Side-chain substitutions in a minibinder against a probable thymidylate kinase

A tryptophan on a helix, close to a loop bearing leucine and arginine, is the landmark of this site on a probable thymidylate kinase from Nitrososphaerota. The rest is largely helical, with small and aliphatic side chains, a second tryptophan and another arginine-bearing loop. None of the binders was made or tested, and all structures and binding effects are computed predictions.

Target sequence: MIVTLEGTDQAGKGTQAAMLARALRRRGTPCALFSLPDYATPVGRVLRSILGSRRAVPPQAIHALMSANRWEVLPRLERALSSGRLAIMDRYYHSNVAYGTANGLRRAWLESLDAGLPRSDIVILLDSGGAESFRRKPARRDRFERDAEFLRRVSRAYRRMARRGRWLVIDASLPRGDIHAQVLRAVTRRL

Starting binder: SYFDFDDEKDLKKLIFLVLKVFFEARGQEFNADKFEDNYEKVLKLFEKFLYNQDDYFKEFIKILR

The 65-residue binder met the site with two helices and the loops flanking them. At each step, substitutions were made in the parent, meaning the best design up to that point.

1. Binder phenylalanine 49 was changed to leucine, and glutamine 53 to aspartate. Phe49 had rested against the target's Trp109 and Leu113, with a backbone hydrogen bond to Trp109. Gln53 had lain along the target's Leu105, Arg106 and Trp109, hydrogen bonding to the Arg106 backbone. The pair was predicted to weaken binding and was dropped. The variant could not be placed reliably, and the loss could not be assigned to either substitution.

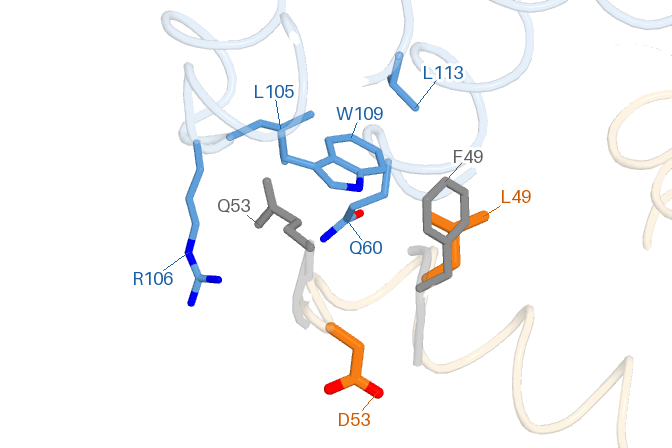
Phenylalanine 49 to leucine and glutamine 53 to aspartate, overlaid on the parent's pose, with old side chains gray, new ones orange and target residues, including Arg106, Trp109 and Leu113, blue. Throughout, dashed lines are the polar contacts of just the one model drawn; a bond that most other predictions lack is treated as absent in the text.

2. Aspartate 54, in the loop after the binder's second helix, became lysine. It had formed a salt bridge with the target's Arg106. Predicted affinity rose sharply, and this variant became the parent. Lys54 only grazed the target's Trp109, so its contacts did not explain the gain. The lysine may have favored a better loop conformation; in any case, the salt bridge was dispensable.

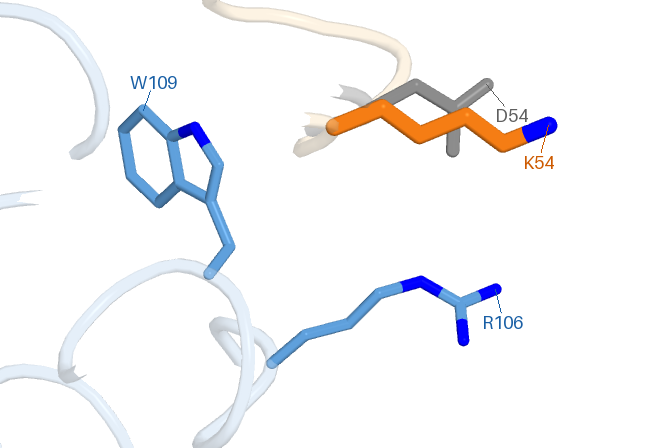
Aspartate 54 to lysine, beside target Arg106 and Trp109.

3. Binder glutamine 53 was replaced by phenylalanine. In the new parent it touched the target's Gln60, Leu105, Arg106 and Trp109 and retained its hydrogen bond to the Arg106 backbone. The variant was predicted to bind far worse and was set aside. No dependable pose emerged. A phenyl ring cannot replace an amide's hydrogen bond, and it may also have been too bulky here.

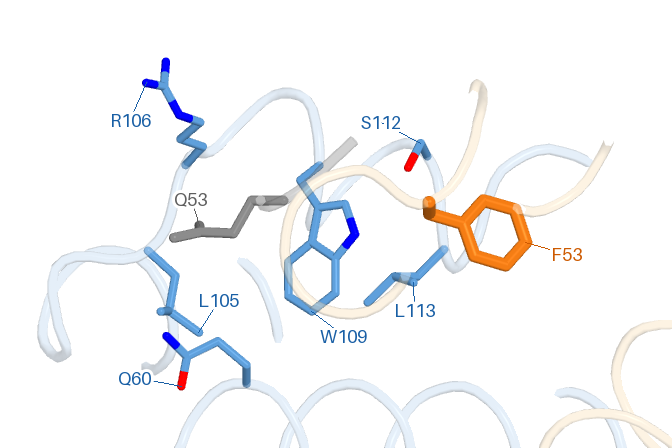
Glutamine 53 to phenylalanine, overlaid on the parent's pose near target Gln60, Leu105, Arg106 and Trp109.

4. Glutamine 53 to aspartate was then tried alone, at the same contact with the target's Arg106 loop. Predicted affinity fell steeply, so glutamine stayed. Again the binding mode was uncertain. Aspartate is shorter and cannot donate a hydrogen bond. Together with the phenylalanine result, this suggested that the position needed glutamine's reach and its amide, and that a negative charge near the arginine was no substitute.

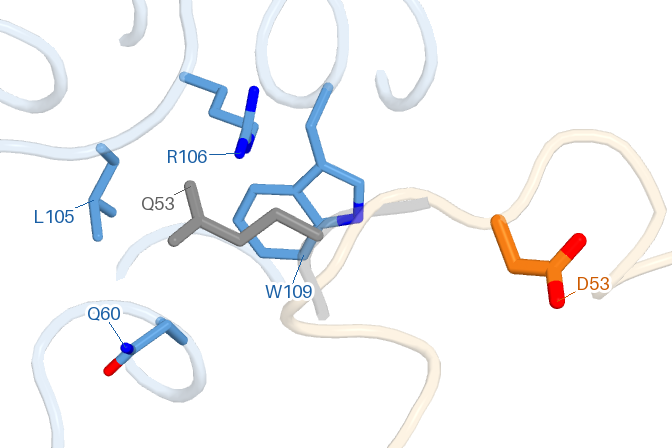
Glutamine 53 to aspartate, overlaid on the parent's pose near target Leu105, Arg106 and Trp109.

5. In the binder's second helix, leucine 50 was changed to glutamate. The leucine had packed against the target's Gln60, Ala61 and Trp109. This was predicted to weaken binding greatly, and the parent was kept. The model gave no trustworthy placement, but burying a carboxylate against a methyl group and an indole ring would probably be costly.

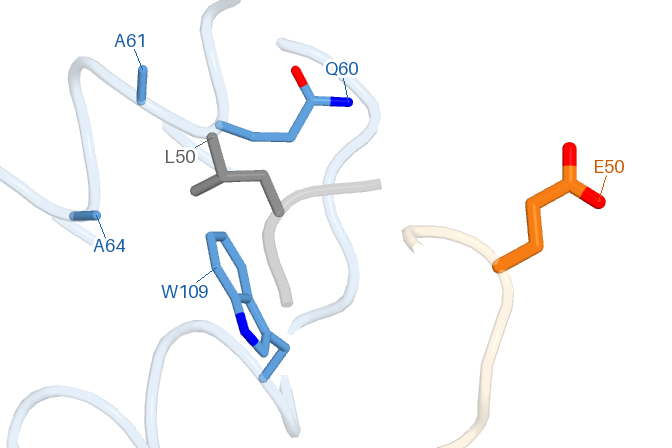
Leucine 50 to glutamate, overlaid on the parent's pose among target Gln60, Ala61 and Trp109.

6. Binder arginine 26 became glutamate, and leucine 50 became isoleucine. Arg26, in the first helix, had only brushed the target's Ser112 and Leu113, while Leu50 made the contacts just described. Predicted affinity was much lower, and neither substitution was retained. With no reliable pose, the cause stayed open: it could have been the charge reversal, isoleucine's branching close to the backbone, or both.

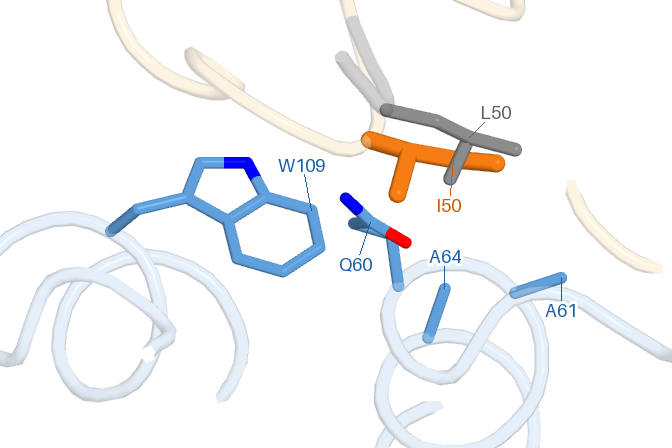
Leucine 50 to isoleucine, overlaid on the parent's pose near target Gln60, Ala61 and Trp109.

7. Leucine 14 and arginine 26 of the binder were both changed to valine. Leu14 had sat against the target's Leu65, and Arg26 at the fringe by Ser112 and Leu113. The double variant was predicted to bind much worse and was discarded. Its position on the target was unresolved. Valine is shorter than either residue and less suited to a helix, so lost reach or a less stable first helix may have contributed.

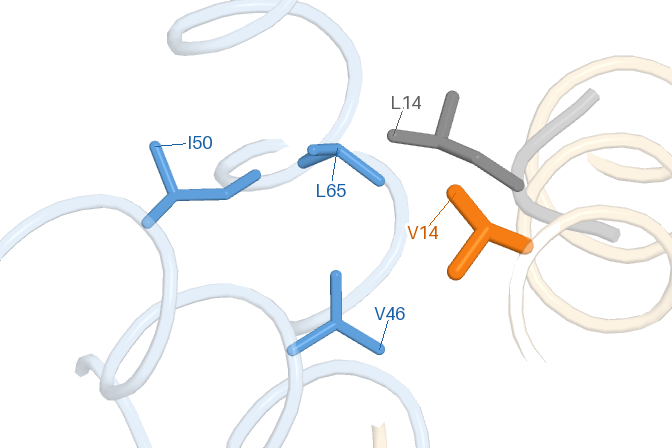
Leucine 14 to valine, with target Val46, Ile50 and Leu65.

8. Aspartate 4, in the binder's N-terminal loop, was replaced by tryptophan. It had made only glancing contact with the target's Arg55. Predicted affinity was essentially unchanged, and the parent stood. Trp4 did settle against the target's Val57, Pro58 and Ala61, a nonpolar patch suited to a ring. Perhaps rearranging the loop cost as much as the new packing returned.

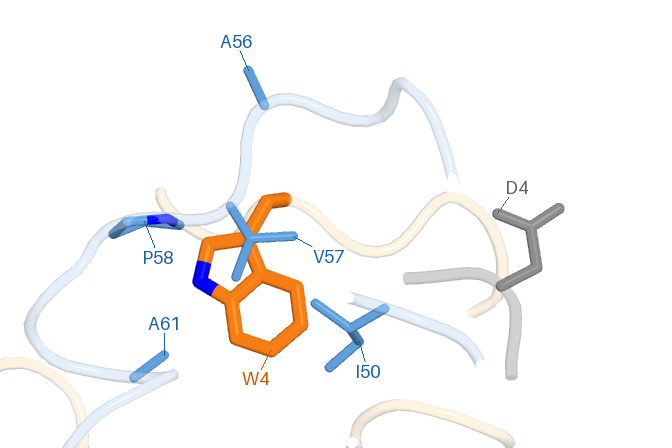
Aspartate 4 to tryptophan, with the parent overlaid on the new pose, near target Val57, Pro58 and Ala61.

9. Binder phenylalanine 49, which covered the target's Trp109 and Leu113, was changed to serine. The substitution was predicted to weaken binding and was not kept. Ser49 scarcely reached Trp109 and no longer met Leu113. As with the leucine in step 1, the aromatic ring was gone, and here the lost hydrophobic packing was the likely cause.

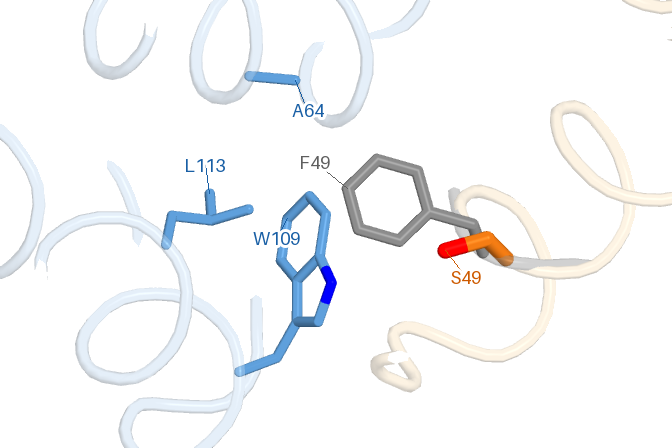
Phenylalanine 49 to serine, facing target Trp109 and Leu113.

10. Binder aspartate 4 became lysine, and aspartate 10 became leucine. Asp4 had skimmed the target's Arg55, whereas Asp10, in the first helix, had no consistent target contact. Predicted affinity was much higher, and both substitutions passed into the new parent. Leu10 packed along Arg55, Lys4 lightly touched the target's Ala56, and binder Lys13 gained contact with the target's Val46. Leucine plausibly suited the aliphatic stem of the arginine, although its share could not be separated from the lysine's. As in step 2, aspartate near a target arginine proved unnecessary.

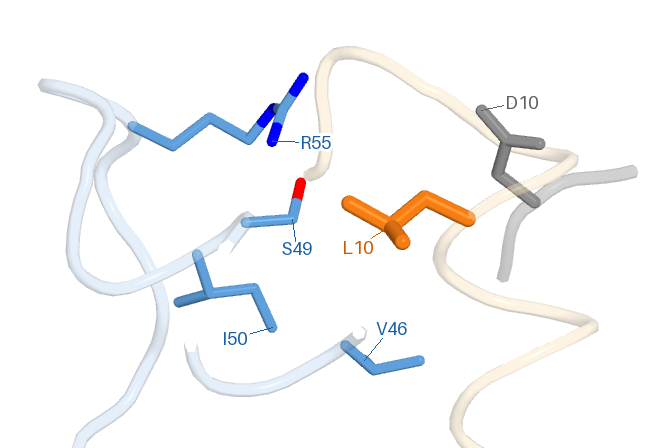
Aspartate 10 to leucine, near target Val46, Ile50 and Arg55.

11. Binder arginine 26, still in marginal contact with the target's Ser112 and Leu113, was changed to lysine alone. Predicted affinity fell a long way, and arginine was retained. Lys26 made no persistent target contact, but so small a difference hardly explained the result. Since the charge was preserved, the guanidinium group itself may have mattered, perhaps within the binder. This also meant that losing Arg26 could have accounted for steps 6 and 7.

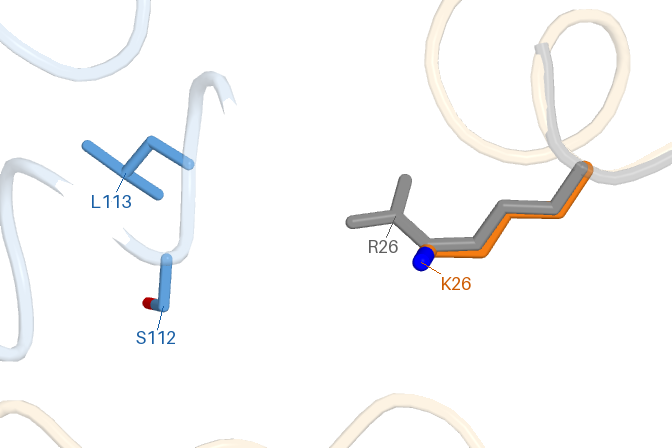
Arginine 26 to lysine, beside target Ser112 and Leu113.

12. Binder leucine 14 was changed to arginine, and arginine 26 to glutamine. The former had contacted the target's Leu65, and the latter had just reached Ser112 and Leu113. Together they were predicted to weaken binding severely and were rejected. No convincing complex was obtained. A charge against Leu65 would probably be unfavorable, but with Arg26 also gone, Leu14's importance remained unsettled.

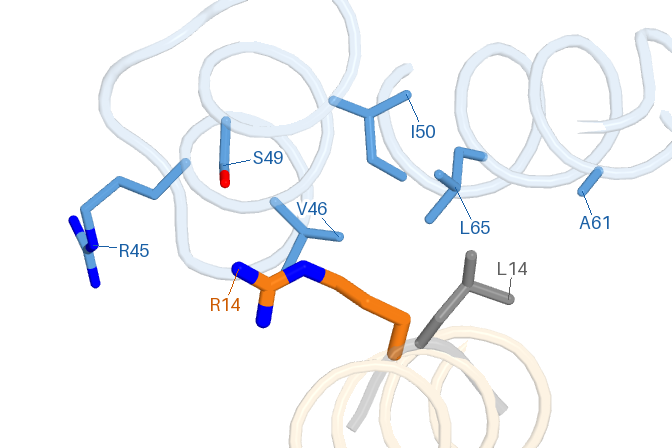
Leucine 14 to arginine, overlaid on the parent's pose near target Val46, Ile50 and Leu65.

13. Binder lysine 54, in light contact with the target's Arg106 and Trp109, became tyrosine. The variant was predicted to bind far worse, so lysine remained. Tyr54 touched the same residues just as lightly, which left the loss unexplained. Lysine's advantage over both aspartate and tyrosine may have come from its positive charge or its effect on the loop.

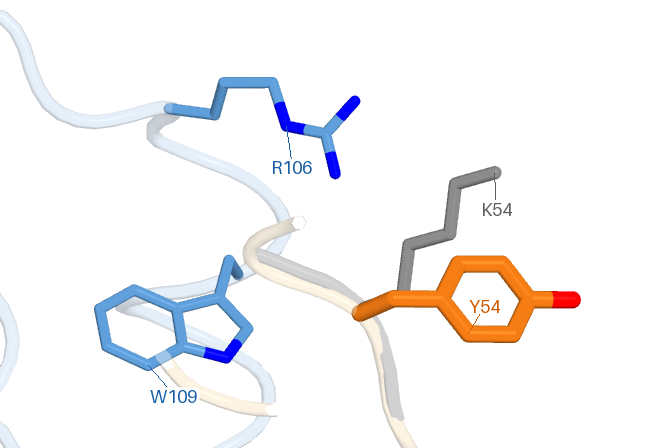
Lysine 54 to tyrosine, beside target Arg106 and Trp109.

14. Leucines 10 and 17 of the binder were both replaced by phenylalanine. Leu10 had rested on the target's Arg55, and Leu17 on Pro42 and Val43. Predicted affinity fell markedly, and the leucines were kept. Phe10 added the target's Val46 and Ile50 to its contacts, while Phe17 kept Pro42 but traded Val43 for Val46. Binder Phe3 and Leu14 picked up the target's Gln60 and Ala61, respectively, but Lys13 lost Val46. Two rings converging on Val46 may have crowded the first helix, though neither could be blamed individually.

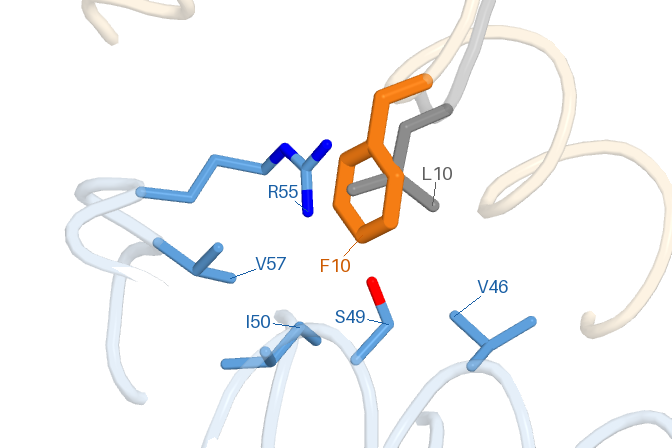
Leucine 10 to phenylalanine, near target Val46, Ile50 and Arg55.

15. Phenylalanine 5, in the binder's N-terminal loop, was changed to tryptophan. In the parent it lay against the target's Val57. This was predicted to strengthen binding, and the variant became the parent. Trp5 packed on the target's Pro58 and Ala61, binder Phe3 reached Gln60, and binder Asp6 hydrogen bonded to the Ala56 backbone. The broader indole probably seated the whole loop better. Tryptophan had reached this patch from position 4 without predicted benefit, so its point of attachment seemed to matter.

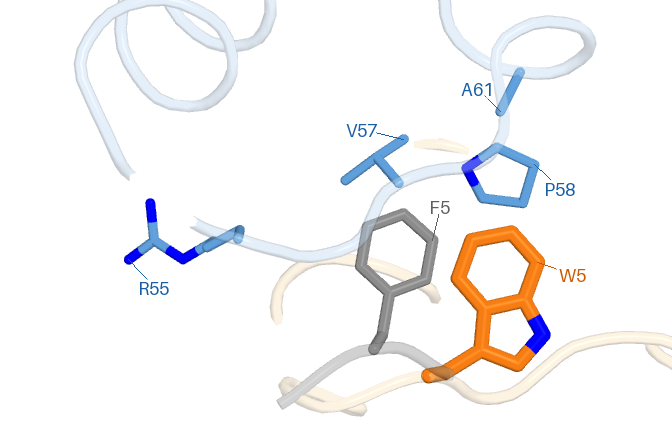
Phenylalanine 5 to tryptophan, with target Val57, Pro58 and Ala61.

16. Binder phenylalanine 3, now spanning the target's Pro58 and Gln60, became isoleucine. Predicted affinity was far lower, and the substitution was dropped. Ile3 held Pro58 but lost Gln60, while binder Trp5 gained contact with the target's Val57. A flat ring presumably covered the proline and glutamine in a way that a shorter, branched side chain could not.

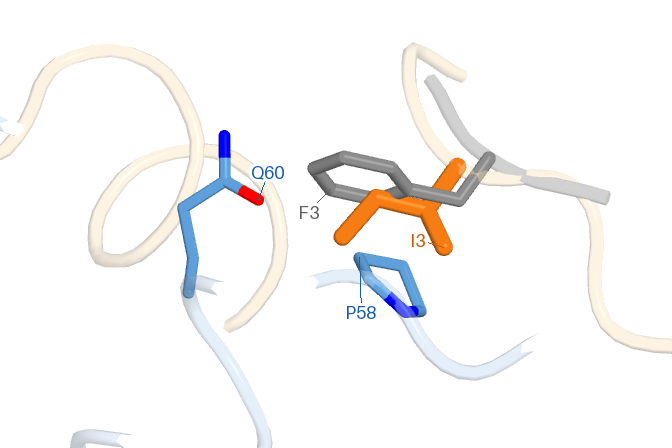
Phenylalanine 3 to isoleucine, against target Pro58 and Gln60.

The best design overall came from step 15 and carried four substitutions: aspartate 4 to lysine, phenylalanine 5 to tryptophan, aspartate 10 to leucine and aspartate 54 to lysine. It was predicted to bind far better than the starting binder, with a confidently modelled interface.

Final binder: SYFKWDDEKLLKKLIFLVLKVFFEARGQEFNADKFEDNYEKVLKLFEKFLYNQKDYFKEFIKILR

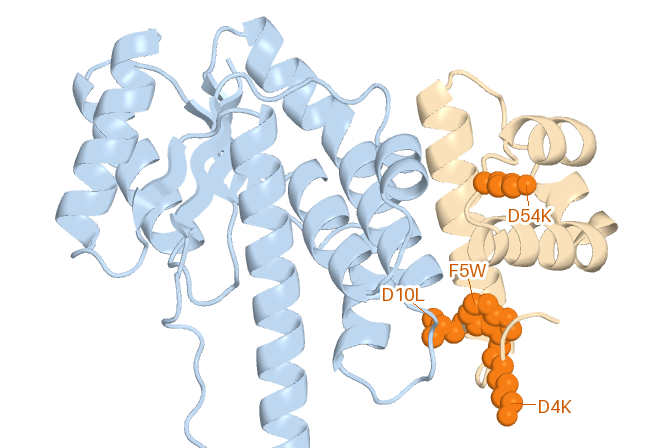
The final complex, with the target pale blue, the binder pale orange and side chains that differ from the start as orange spheres.

For this target, the predictions favored a hydrophobic interface with precise polar contacts at its ends. Around the target's Trp109, they favored an aromatic ring at binder position 49, leucine at 50, and glutamine at 53 to hydrogen bond with the Arg106 backbone. Around the target's Pro58, they favored phenylalanine at 3 and tryptophan at 5, with binder Asp6 bonded to the Ala56 backbone and Asp7 paired with Arg55.

Along the first helix, the preferred design had leucines at 10, 14 and 17 against the target's Arg55, Leu65 and Pro42, respectively, though these were only varied in pairs with other substitutions. Binder Val18, Val21, Phe22 and Ala25 covered the target's helix from Ala64 to Glu72, including Trp71, and were never varied.

At the margins, the predictions favored arginine at binder position 26, lysine at 54, and lysine at 4 together with Leu10. They argued against acidic residues at 50, 53 and 54, aromatic rings at 53 and 54 or at both 10 and 17, and smaller side chains at 3 and 49. Neither an extra contact nor a salt bridge was, by itself, a dependable sign of higher predicted affinity.